Q: The target is a DUF433 domain-containing protein: MTTNRIEINPDVMLGKPVIRGTRLPVELLLRKLSEDATEADLLDAYPRLTRADIQAALAYAADTLAHETIVLQPA

The starting binder is a nanobody, numbered sequentially along its chain: EVQLVESGGGVVQPGGSLRLSCAASGFNFDLSLLSWVRQAPGKGPEWVSYILTRFDYERYADSVKGRFTISRDNSKNTLYLQMNSLRPEDTALYYCAKPEDLGGKLAHVLSSQGTLVTVSS

How does it sit?

A: Binder L33, Y50, L52 and F55 lie along a target helix, while H108 and L110 pair through their backbones with the target's C-terminal strand. All structures and binding effects here are computed, not measured. Each variant is compared with the best design so far, the reference.

Q: Binder R54 forms a salt bridge with target E39 but lies against positive R51, and binder R59 grazes target D63. Would R54Q with R59K strengthen the grip?

A: No, predicted binding stays roughly where it was. Q54 hydrogen-bonds to target E39 and R51, and K59 forms a salt bridge with D63, which loses its packing against binder Y50. Gains and losses may cancel.

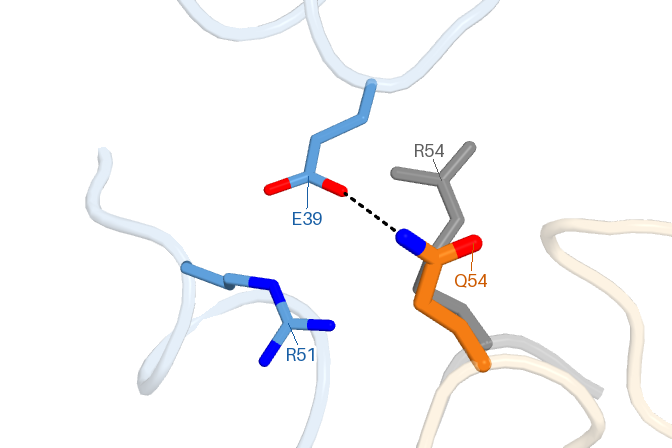
R54Q beside target E39 and R51, with the old side chain gray, the new orange and target residues blue. The close-ups each come from a single predicted structure, whose polar contacts are dashed; a bond that most other predictions lack is treated as absent in the text.

Q: Binder G26 skims target D36, and binder L52 rests on target L58 and A59. Is G26D with L52I a help, a hindrance or neither?

A: Neither, by prediction. D26 finds no lasting partner, while I52 keeps the same contacts, as suits a similar hydrophobic side chain.

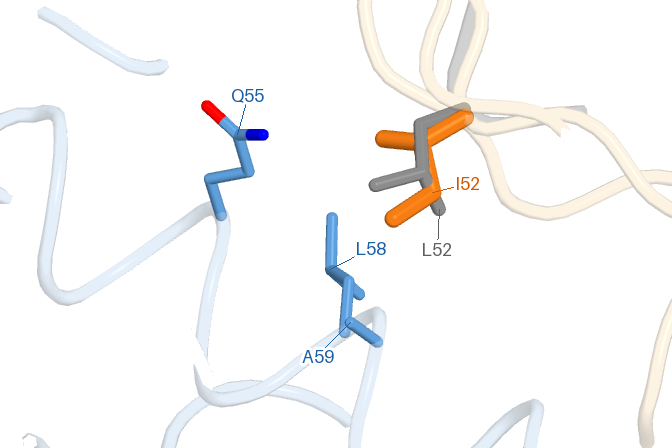
L52I beside target Q55, L58 and A59.

Q: Binder L33 touches target A61 and A62. Is binding lower or higher after L33I?

A: Much higher in the prediction, so this becomes the reference. I33 meets target L58 and A62. Isoleucine branches nearer the backbone, which may fit this hydrophobic helix face better.

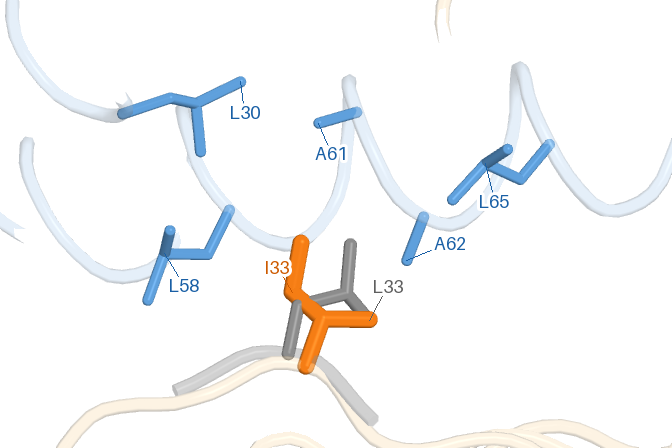
L33I among target L58, A61 and A62.

Q: Binder H108 now contacts target L65 and T69, with backbone hydrogen bonds to I70 and L72. Would H108D tighten the grip?

A: No, it greatly weakens the predicted grip. No reliable binding arrangement emerges, perhaps because a charge is costly beside these hydrophobic residues.

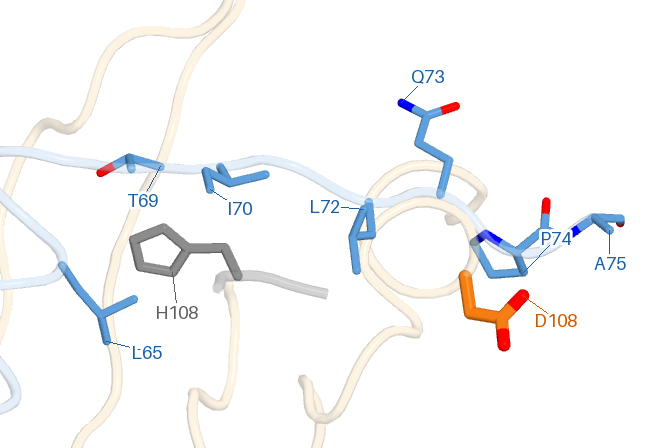
H108D overlaid on the reference pose, near target L65, T69, I70 and L72.

Q: Binder Y57 leans on target A59. What is your verdict on Y57Q?

A: Neither help nor hindrance, as modelled. Q57 hydrogen-bonds to target Q55, possibly making up for the lost ring contact.

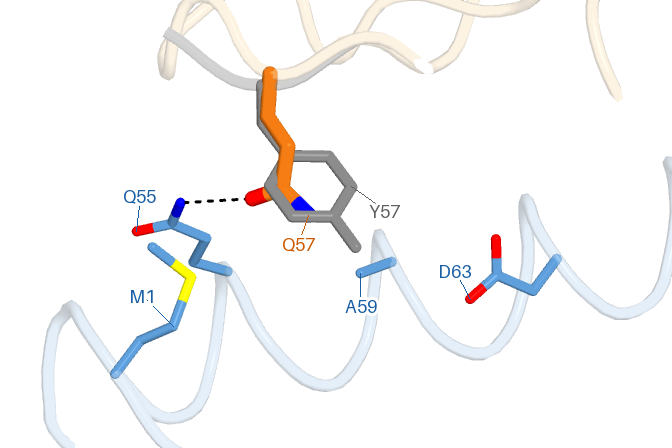
Y57Q near target Q55, A59 and D63.

Q: Binder V109 only brushes target L72. Does binding fall or rise with V109E?

A: Predicted binding falls sharply, and the binder's placement becomes uncertain. Losing so light a contact hardly explains that, but the hydrophobic strand may tolerate a carboxylate poorly.

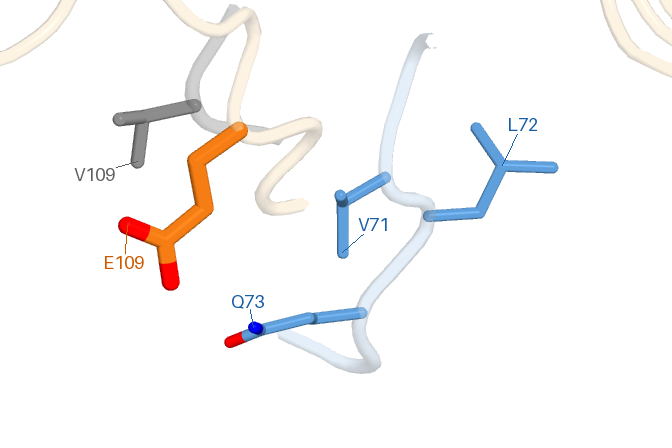
V109E beside target V71, L72 and Q73.

Q: Binder Y50 lies against target A62 and hydrogen-bonds to D63, while binder D101 forms a salt bridge with target R31. Would Y50E with D101K strengthen binding?

A: No, computed binding is far weaker, with no dependable pose. Either substitution could bring like charges together, and this pair cannot separate their effects.

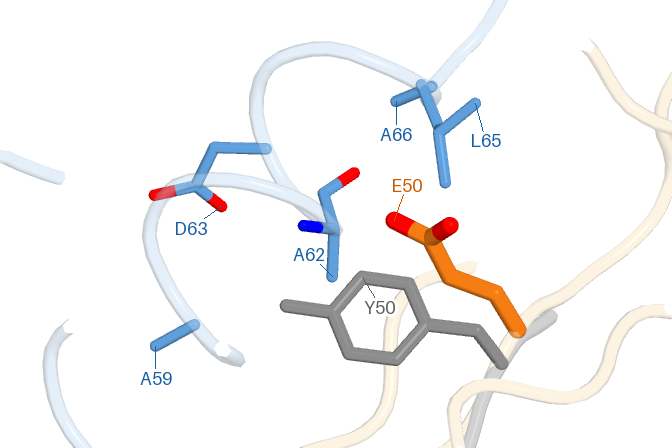
Y50E near target A62, D63 and L65.

Q: Binder F55 nestles against target R51, I54 and Q55, and binder L106 against target L30 and L65. Do F55E and L106F together help or hinder?

A: They are predicted to hinder severely, leaving the complex poorly defined. Lost ring packing at 55, crowding at 106 or both could be responsible.

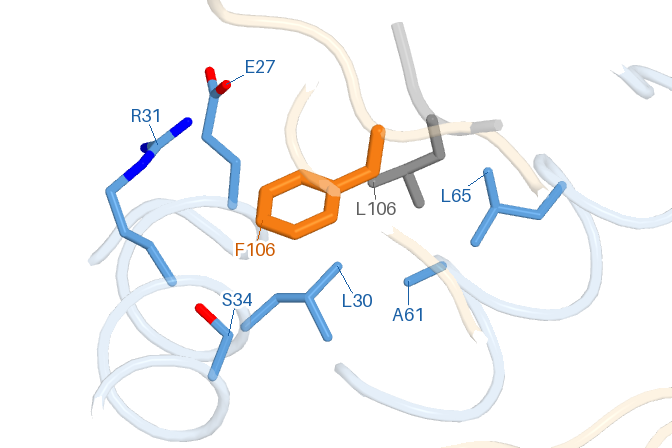
L106F among target L30, A61 and L65.

Q: Is binding lower or higher after Y50E alone, replacing the tyrosine at target A62 and D63?

A: Far lower by prediction, again without a trustworthy pose, so the loss does not require D101K. Glutamate probably sacrifices packing and repels target D63.

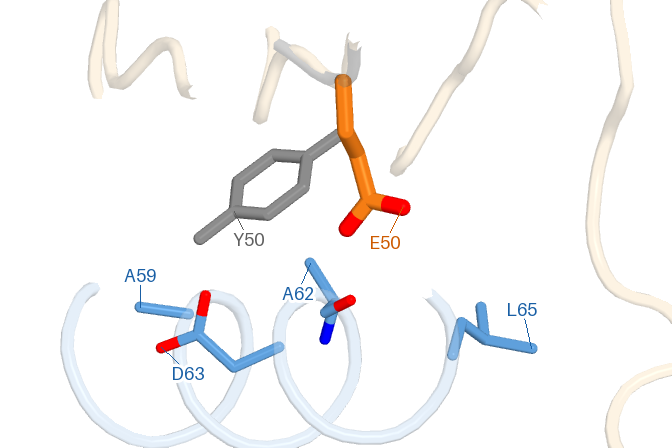
Y50E overlaid on the reference pose, beside target A62 and D63.

Q: Binder I33 touches target L58 and A62, next to binder Y50 on A62 and D63. Would I33T with Y50I improve the grip?

A: No, the modelled grip weakens. T33 retains only A62, and I50 touches target A62 and L65 without the D63 hydrogen bond. Either loss could matter.

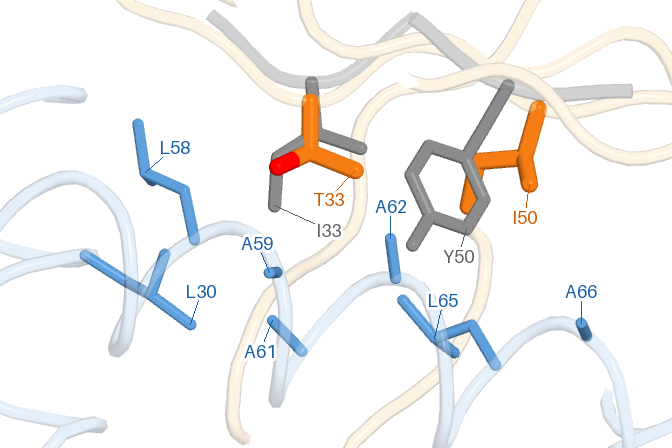
I33T and Y50I near target L58, A62 and L65.

Q: How do you judge F55R, replacing the ring against target R51, I54 and Q55?

A: A major predicted hindrance, with no convincing placement. Arginine likely loses the ring's fit while bringing positive charge toward target R51.

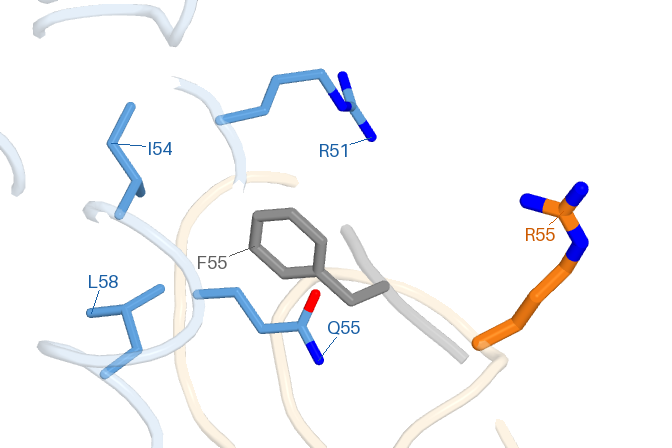
F55R overlaid on the reference pose, beside target R51, I54 and Q55.

Q: Binder L31 contacts target L33, T38 and E39. Is binding lower or higher after L31M?

A: Essentially the same, as computed. M31 keeps target L33 and E39, suggesting that another hydrophobic chain of similar size serves.

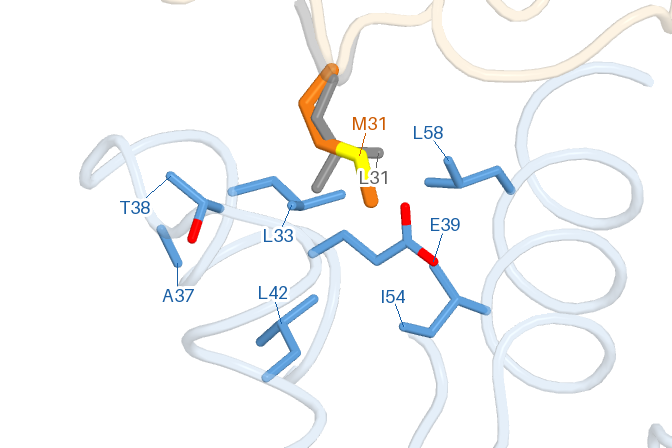
L31M near target L33, T38 and E39.

Q: Binder R54 still pairs with target E39, close to target R51. Would R54A strengthen the grip?

A: Yes, predicted binding improves, and R54A joins L33I in the reference. A54 gives up the salt bridge and makes a backbone hydrogen bond to R51. Relieving repulsion may contribute, but glutamine also removed the charge, alongside R59K, without a gain, so small size may matter too.

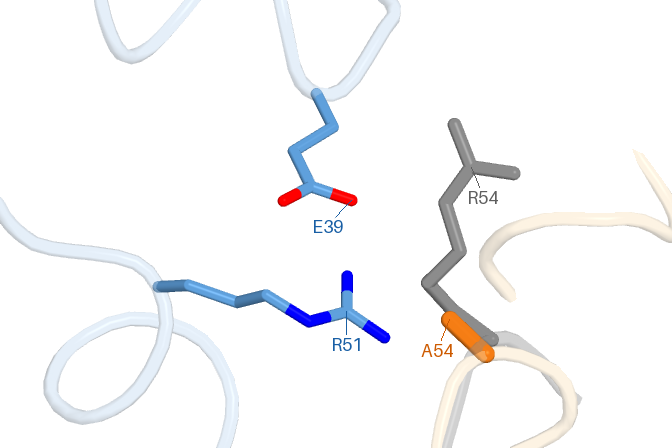
R54A beside target E39 and R51.

Q: Binder D101 now lacks a steady partner. Binder V109 touches target L72 and pairs with the backbone of V71 and Q73. Is D101Y with V109F a help or a hindrance?

A: A predicted help, and both enter the reference. Y101 contacts target L30 and A61 and hydrogen-bonds to the A61 backbone. F109 preserves the strand pairing and reaches target L65, I70 and L72. Both rings plausibly cover more hydrophobic surface, though neither can be credited alone.

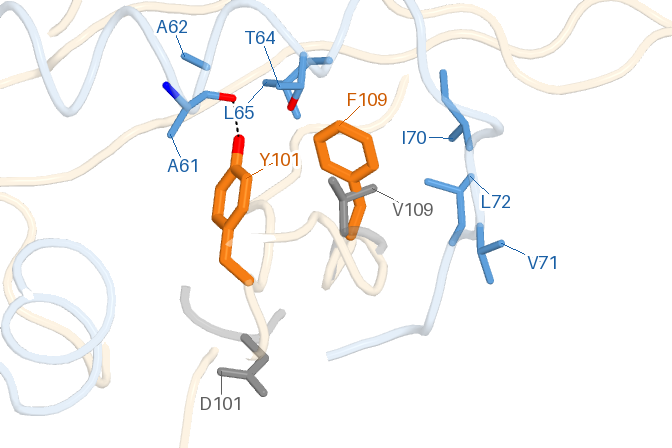
D101Y and V109F near target A61, L65, I70 and L72.

Q: Binder F55 still sits against target R51, I54 and Q55. Does F55Q lower or raise binding?

A: It lowers expected binding greatly, and no pose is reliable. Since glutamine is neutral, losing the hydrophobic ring seems costly even without adding charge.

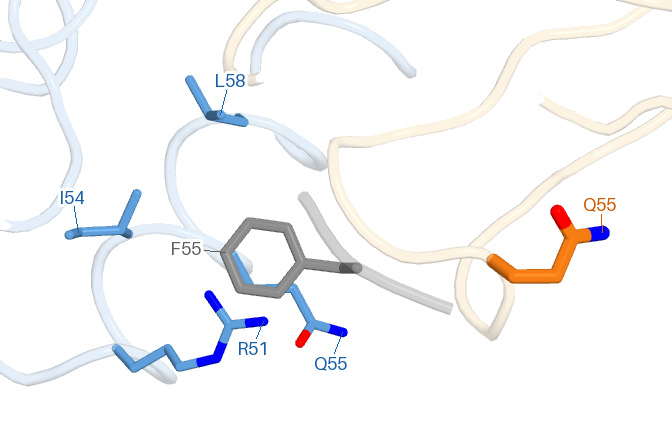
F55Q overlaid on the reference pose, beside target R51, I54 and Q55.

Q: Would L31I, changing the leucine on target L33, T38 and E39, strengthen the hold?

A: No, the modelled hold hardly changes. Like methionine, I31 retains target L33 and E39, so the T38 contact appears dispensable.

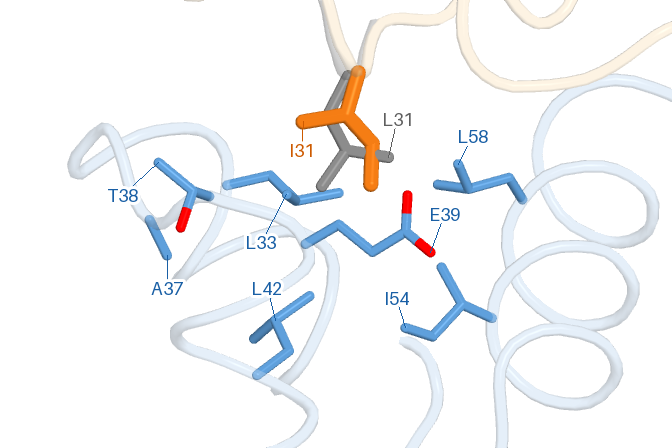
L31I near target L33, T38 and E39.

Q: What is your verdict on F55R in the current reference, where the ring meets target R51, I54 and Q55?

A: Again a large predicted hindrance. The binder shifts and R55 holds no stable contact, suggesting that phenylalanine helps seat it.

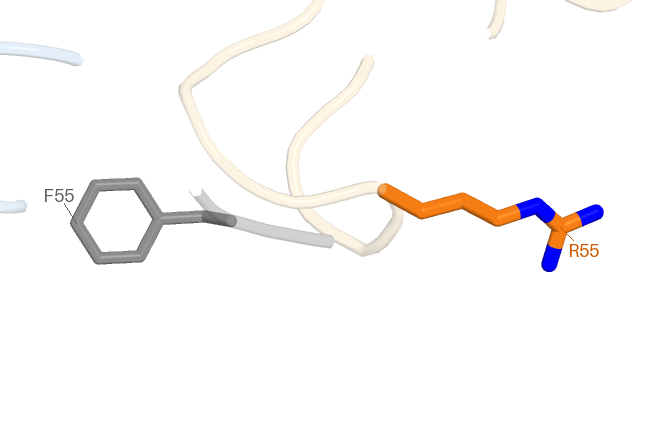
F55R with the old binder overlaid on the new pose and no target residue close enough to draw.

Q: Binder F27 lightly touches target D36. Is binding lower or higher after F27H?

A: Neither, according to the prediction. H27 makes the same glancing contact, so this position probably contributes little.

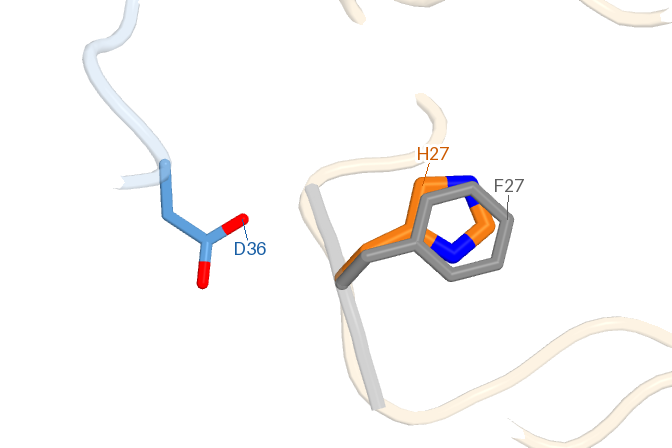
F27H beside target D36.

Q: Which design is best overall?

A: The one carrying L33I, R54A, D101Y and V109F, predicted to bind far better than the start, with a confidently modelled interface: EVQLVESGGGVVQPGGSLRLSCAASGFNFDLSILSWVRQAPGKGPEWVSYILTAFDYERYADSVKGRFTISRDNSKNTLYLQMNSLRPEDTALYYCAKPEYLGGKLAHFLSSQGTLVTVSS

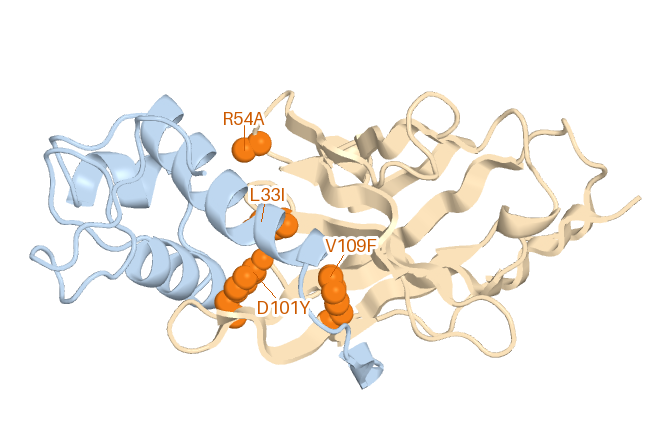
The final complex, with the target pale blue, the binder pale orange and side chains that differ from the start as orange spheres.

Q: What does this target want from a binder?

A: The predictions favor hydrophobic cover along its helix: isoleucine at binder position 33, phenylalanine at 55, and tyrosine at 50, whose hydroxyl can bond to target D63. They prefer alanine to arginine at binder 54, and favor aromatic rings at 101 and 109, taken together, with backbone pairing to the target's strand. Binder positions 27, 31, 52 and 57 tolerate the substitutions tried. The predictions argue against acidic side chains at binder 50, 108 or 109, and against polar or charged replacements for F55.